Side-chain swaps in a nanobody designed against an antirestriction protein

The target is an antirestriction protein from an unclassified Paraburkholderia: MARKKPAGIVAKLVPESRRLRFLPKMLGKFLWPVAENLVYSCAAKLSPEYAHGAWNFYELSNGSFYLAPRAPERMTLRIEGNQFDSTMSADAAGITISLFVLNRLIWTIHEQGGNYDPQVEQYYALREYAKQHAEGGLILRAID

The starting binder is a nanobody, numbered sequentially along its chain: EVQLVESGGGLVQAGGSLRLSCVASGITSNINSMAWYRQPPGNERDWVATIWGDLILYADSVKGRFTVSRDNAKNTLYLQMNSLEPEDTATYYCWDISRQIWGQGTLVTVSS

Co-folded model of the target and the binder:
Amino acid sequence: MARKKPAGIVAKLVPESRRLRFLPKMLGKFLWPVAENLVYSCAAKLSPEYAHGAWNFYELSNGSFYLAPRAPERMTLRIEGNQFDSTMSADAAGITISLFVLNRLIWTIHEQGGNYDPQVEQYYALREYAKQHAEGGLILRAID
Amino acid sequence: EVQLVESGGGLVQAGGSLRLSCVASGITSNINSMAWYRQPPGNERDWVATIWGDLILYADSVKGRFTVSRDNAKNTLYLQMNSLEPEDTATYYCWDISRQIWGQGTLVTVSS
Repeated sequence: MARKKPAGIVAKLVPESRRLRFLPKMLGKFLWPVAENLVYSCAAKLSPEYAHGAWNFYELSNGSFYLAPRAPERMTLRIEGNQFDSTMSADAAGITISLFVLNRLIWTIHEQGGNYDPQVEQYYALREYAKQHAEGGLILRAID
Repeated sequence: EVQLVESGGGLVQAGGSLRLSCVASGITSNINSMAWYRQPPGNERDWVATIWGDLILYADSVKGRFTVSRDNAKNTLYLQMNSLEPEDTATYYCWDISRQIWGQGTLVTVSS
């Protein structure tokens, strides 16, 4: 009998009724609008085909989160610093972009001695989810 | 110790313009990641704009009317506010994202 694997990290779509409170819960009262808008700006910068649209919010069972576009179903990300130019699902692209934003928050706050511990916890928890994702190889290469 | 001091607030008629300044003082020489917030009377602080390295982002309510800029030589962040409306009446605060510190605020009153 095969041994039962440990339960994976579950991503749950945040319903419309909880959206207004979700990002403040995850990022705090003041950082959340900065982070959210940084996500959209990063998407536009990394994917020239990105046409702006609605995004989903996902809460992870390990305490982290990410944002992902609802459309298109697939996106090309171009990341010259990592020599990455590949197409992935919108879900994987959203995870990738969310990791980039969390990383930028960490380094910005760390640079001047602020308390970045919550963002570090969120970054590594999201990275653990990325490792189990069907497109985890693409995600991890994109952020390398 | 790093401190942020906003200035340039005052009374202005609707349609007018005002330029706010946020001066960073203390041991630091550069301000890299800053935001403007505003708190209308009796309300919560709302995000207005962010400057983050070469990236500048604005809330939808101020796009096209407000402009953020930075003068590194003076360690000063600016908020140029044009086409002001009574709804822009608020105390305006700068926030240093990396240091997570606030200024004391400067009051802007837009009269009709």

Nothing here has been tested experimentally; all structures and outcomes are model-based predictions.

Is swapping I to V at position 31 bad news for binding? No, it is predicted to be good news, and this mutant becomes the parent sequence. Neither side chain at this CDR1 position keeps steady contact with the target. Elsewhere, binder S98 trades packing against target T108 for a hydrogen bond to its backbone, and binder L57 moves from target L38 to S41. Any benefit seems indirect.

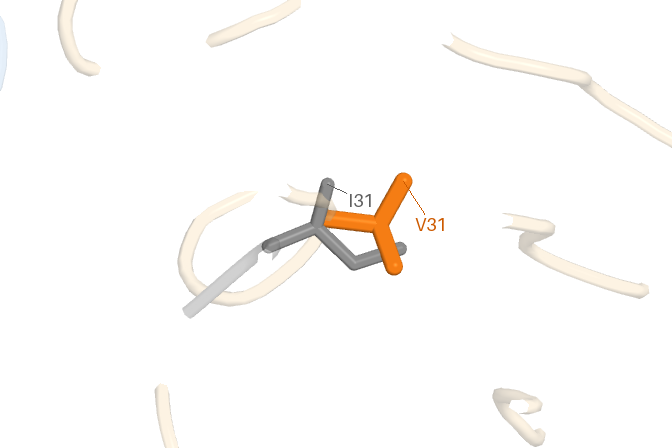
I to V at position 31, with the old side chain gray and the new one orange; target residues, blue in these close-ups, are too distant to appear. In every panel, a dashed line is a polar contact in that particular model; the description keeps to bonds found in a majority of the models.

True or false: the mutant with W to F at position 52 binds about as well as the parent sequence? False; it is predicted to bind worse and is dropped. In CDR2, W52 lies against target V34, L38, R104, L105 and T108, hydrogen bonding to T108 and, through its backbone, to R104. Phenylalanine, smaller and without a ring NH, loses both bonds and the V34 contact, which may explain the cost in this setting.

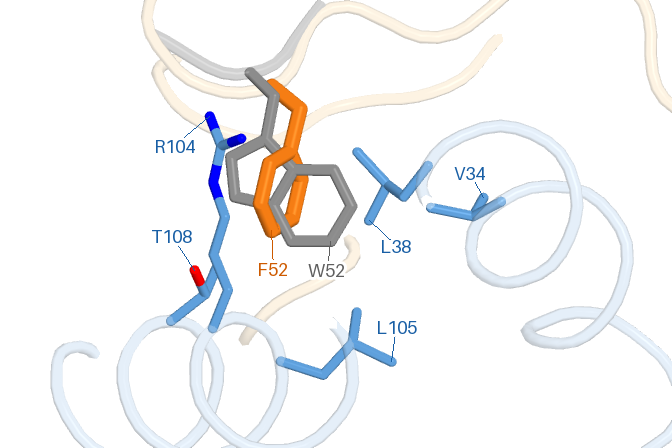
W to F at position 52, with target V34, L38, R104, L105 and T108.

Would the mutant with S to Y at position 33 bind better or worse than the parent sequence? Worse, by prediction, so serine stays. In CDR1, S33 only grazes target T108, whereas tyrosine rests against T108 and Q112. However, the binder shifts. Its framework Y37 moves a hydrogen bond from the backbone of target F30 to that of K29, and its R45 and W47 leave target F30 and N37, respectively. Fitting the ring here appears to disturb other contacts.

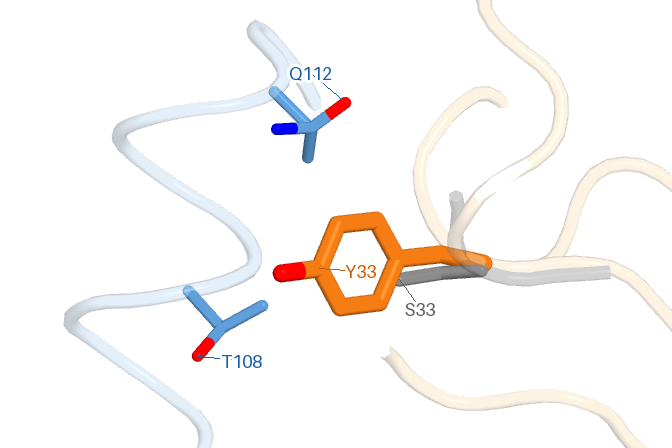
S to Y at position 33, with target T108 and Q112 and the old binder laid onto the new pose.

What does S to R at position 33 do to affinity? It lowers predicted affinity sharply, and the swap is discarded. The mutant has no reliable pose, so its contacts cannot be read. A long, charged side chain may be hard to accommodate where serine sits beside target T108.

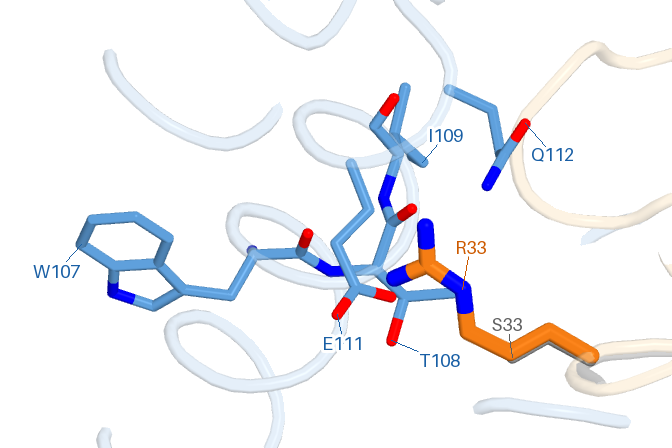
S to R at position 33, laid onto the earlier pose, with target W107, T108, I109, E111 and Q112.

Does T to R at position 28 spell trouble for binding? No, the predicted effect is neither good nor bad, and the parent sequence stands. Both side chains at this CDR1 position merely brush target Q112, so the added charge probably has little to act on.

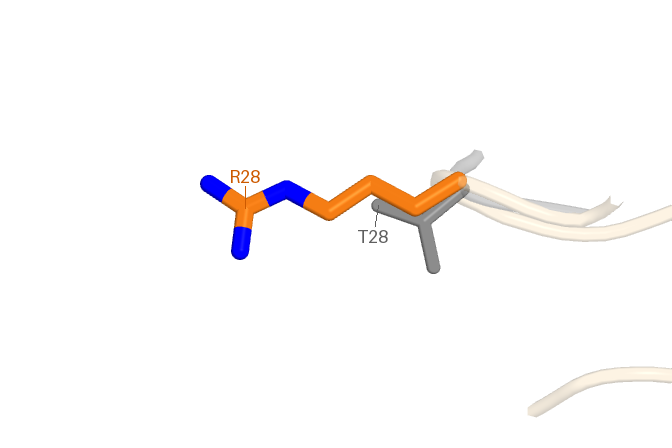
T to R at position 28, with no target residue near enough to draw.

The mutant with L to F at position 57 binds about as well as the parent sequence: true or false? False; it is predicted to bind better and becomes the new parent sequence. In CDR2, L57 touches target N37 and S41, and phenylalanine adds L38. The broader ring plausibly covers this helix surface more fully. Binder S98 also gains a backbone-to-backbone hydrogen bond with target G114, although binder W52 loses both of its hydrogen bonds.

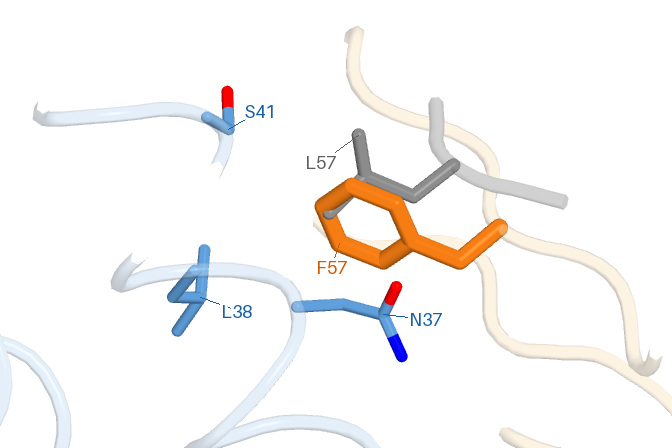
L to F at position 57, with target N37, L38 and S41.

Would the mutant with S to N at position 98 bind the target better or worse than the parent sequence? Far worse, according to the prediction, so it is not kept. In CDR3, S98 nestles against target T108 and Q112 while bonding to the G114 backbone. Asparagine adds a hydrogen bond to T108 and contact with I109, but the G114 bond disappears and binder W52 leaves target R104. The larger amide may crowd a spot suited to a small residue.

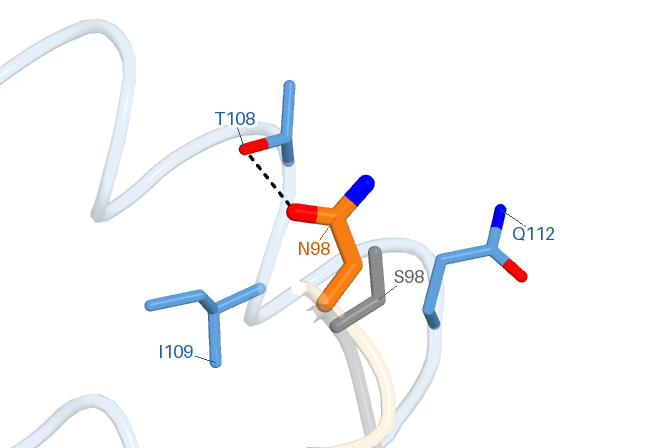
S to N at position 98, with target T108, I109 and Q112.

What do L to Y at position 55 and R to G at position 99 together do to affinity? They lower predicted affinity, and neither is carried forward. In CDR2, tyrosine settles against target L38 and S41, which leucine hardly reaches. In CDR3, glycine gives up arginine's packing and hydrogen bond with target Q112, though binder T28 picks up bonds to that residue. Losing arginine could outweigh the new packing, but the two effects cannot be separated.

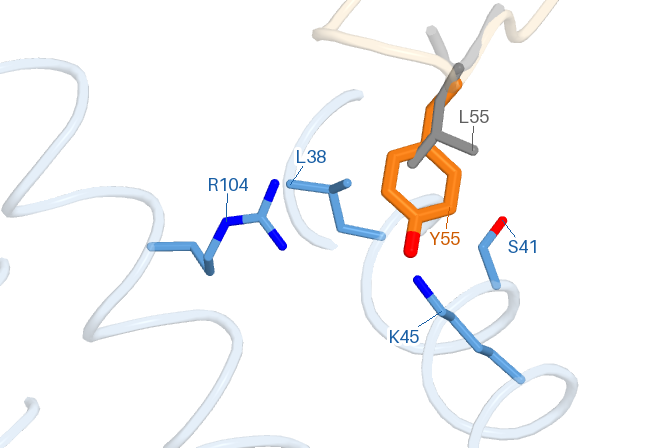
L to Y at position 55, with target L38, S41, K45 and R104.

Is S to D at position 33 bad news for binding? Yes, it is predicted to be very bad news, and the parent sequence is unchanged. The binder adopts a different pose, with aspartate against target F30 instead of near T108. Given the arginine result, this position seems to tolerate neither charge, perhaps because charged groups are costly to bury.

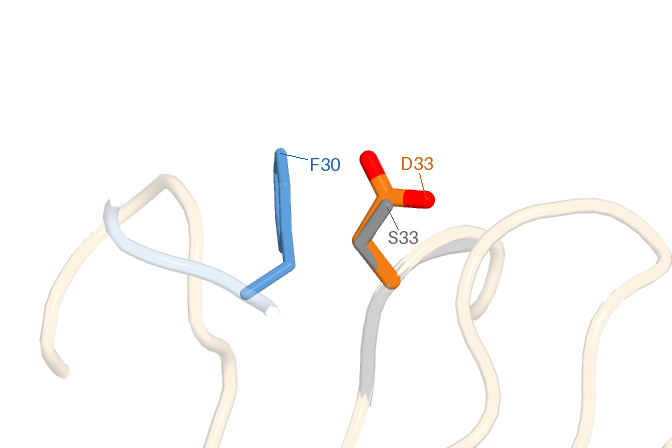
S to D at position 33, with target F30 and the old binder laid onto the new pose.

True or false: T to V at position 50 leaves binding about equal to that of the parent sequence? True, as modelled, and threonine is retained. The two similarly shaped side chains both contact target V34 from CDR2, suggesting that the threonine hydroxyl matters little.

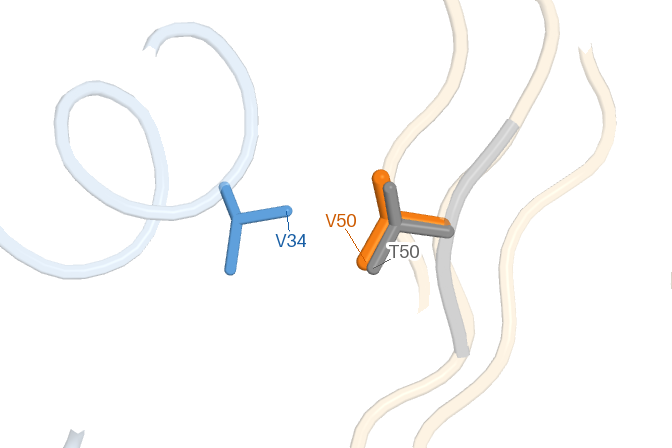
T to V at position 50, with target V34.

Would the mutant with R to D at position 99 bind better or worse than the parent sequence? It is predicted to bind far worse and is set aside. Aspartate still touches target Q112 but loses arginine's hydrogen bond to it. Binder S98 also loses its bond to target G114, and binder R45 leaves target F30. A short acid apparently cannot replace a long hydrogen-bond donor in this part of CDR3.

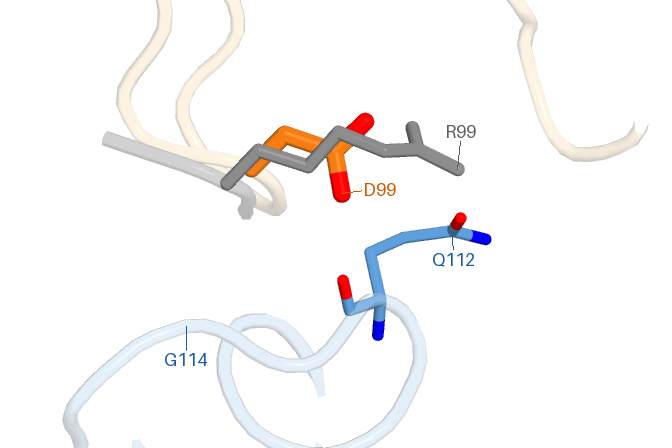
R to D at position 99, with target Q112 and G114.

What does S to Q at position 98 do to affinity? Predicted affinity falls steeply, so serine remains. The binder takes another pose, in which glutamine meets target E16, R19 and L20 rather than T108, Q112 and G114. As with asparagine, the likely problem is too little room at the original site.

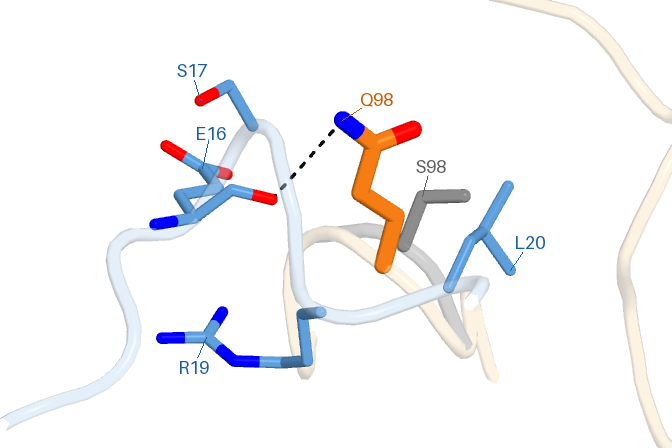
S to Q at position 98, with target E16, S17, R19 and L20 and the old binder laid onto the new pose.

Is combining S to Y at position 33 with W to F at position 52 bad news for binding? No, the prediction is good news, and this mutant becomes the parent sequence. Y33 lies against target T108 and Q112, while F52 keeps all five of tryptophan's packing partners. Binder N30 gains a hydrogen bond to target Q112, binder R99 redirects its bond to the Q112 backbone, and binder S98 reaches target I109 while releasing T108 and G114.

Each swap alone was unfavorable, so the smaller ring at 52 may make room for the larger one at 33. Those single mutants lacked binder F57, however, which could also contribute.

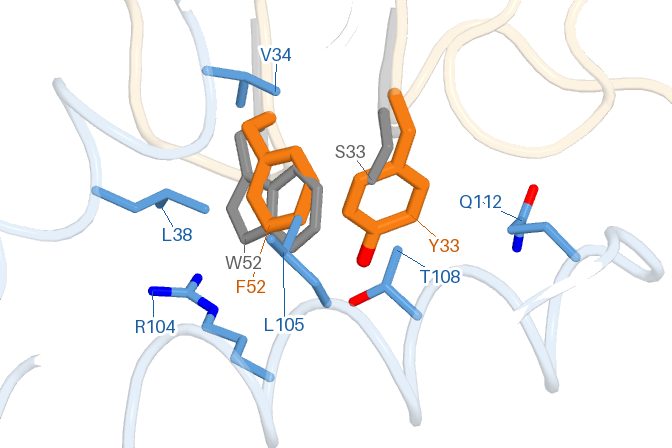
S to Y at position 33 and W to F at position 52, with target V34, L38, R104, L105, T108 and Q112.

The mutant with F to D at position 52 and L to M at position 55 binds about as well as the parent sequence: true or false? False; predicted binding is far worse, and both swaps are dropped. Aspartate forms a salt bridge with target R104 but abandons the ring's packing, while methionine touches target L38. The pose shifts, and binder Y33 and R99 lose interactions with target Q112. Uncovering a largely hydrophobic patch is a plausible cause, though neither swap is isolated.

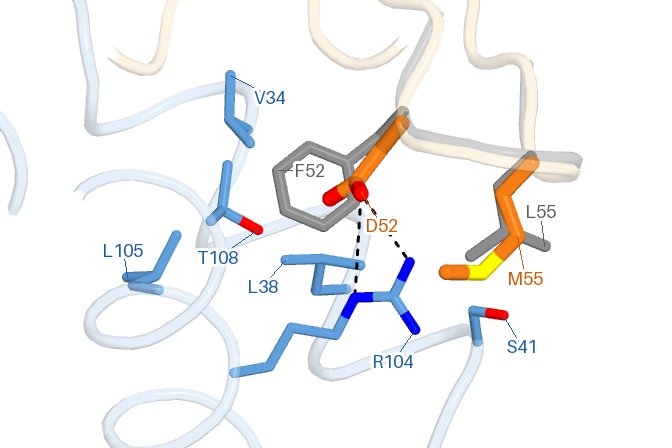
F to D at position 52 and L to M at position 55, with target V34, L38, S41, R104, L105 and T108.

Compared with the parent sequence, would the mutant with Y to L at position 33 bind the target better or worse? Far worse, in the prediction, so tyrosine stays. Leucine keeps contact with target Q112 but not T108. Binder Y37 also loses its hydrogen bond to target F30, and binder F57 and W95 leave target S41 and L31, respectively. Hydrophobicity alone seems insufficient without tyrosine's reach and flat shape.

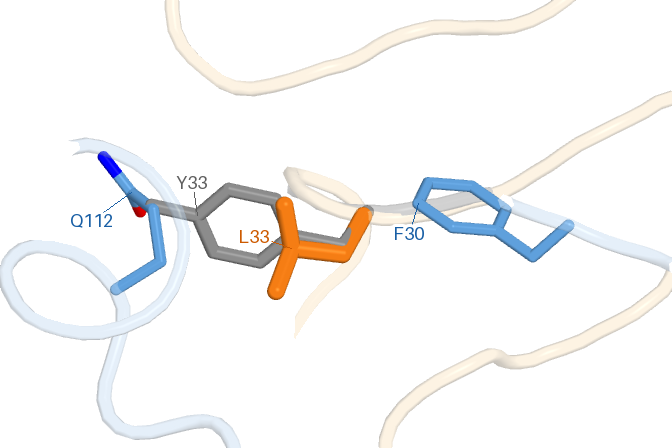
Y to L at position 33, with target F30 and Q112 and the old binder laid onto the new pose.

The best design overall carries V31, Y33, F52 and F57. It has a confidently modelled interface and is predicted to bind far better than the starting nanobody.

Its sequence is: EVQLVESGGGLVQAGGSLRLSCVASGITSNVNYMAWYRQPPGNERDWVATIFGDLIFYADSVKGRFTVSRDNAKNTLYLQMNSLEPEDTATYYCWDISRQIWGQGTLVTVSS

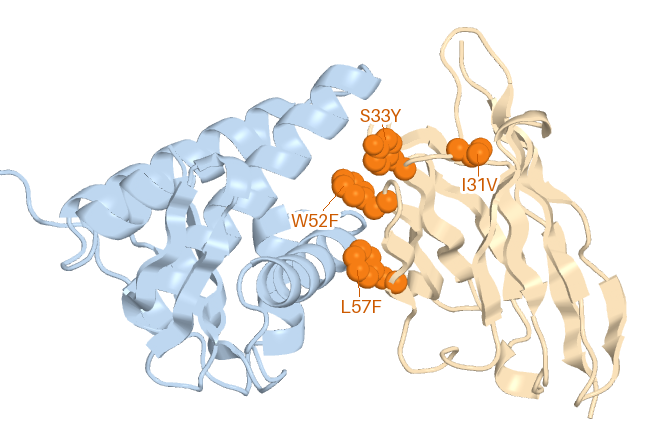
The final complex, with the target pale blue, the binder pale orange and the side chains that differ from the start as orange spheres.

For this target, the predictions favor aromatic coverage of the helices. Binder F52 covers target V34, L38, R104, L105 and T108, binder F57 covers target N37, L38 and S41, and binder Y33 meets target T108 and Q112. Y33 and F52 are favored as a pair, alongside V31, whose role appears indirect. Binder Y37, W95 and W102 surround target F30, while binder W47 and I97 meet target P33 and V34, respectively; these positions were never varied.

Around target Q112, the predictions favor a small serine at binder position 98 and hydrogen bonding from binder R99, with binder N30 adding another bond. Binder positions 28 and 50 tolerate the swaps tried. The choices to avoid are charge or leucine at 33, larger amides at 98, aspartate at 99 and, probably, trading the ring at 52 for a salt bridge.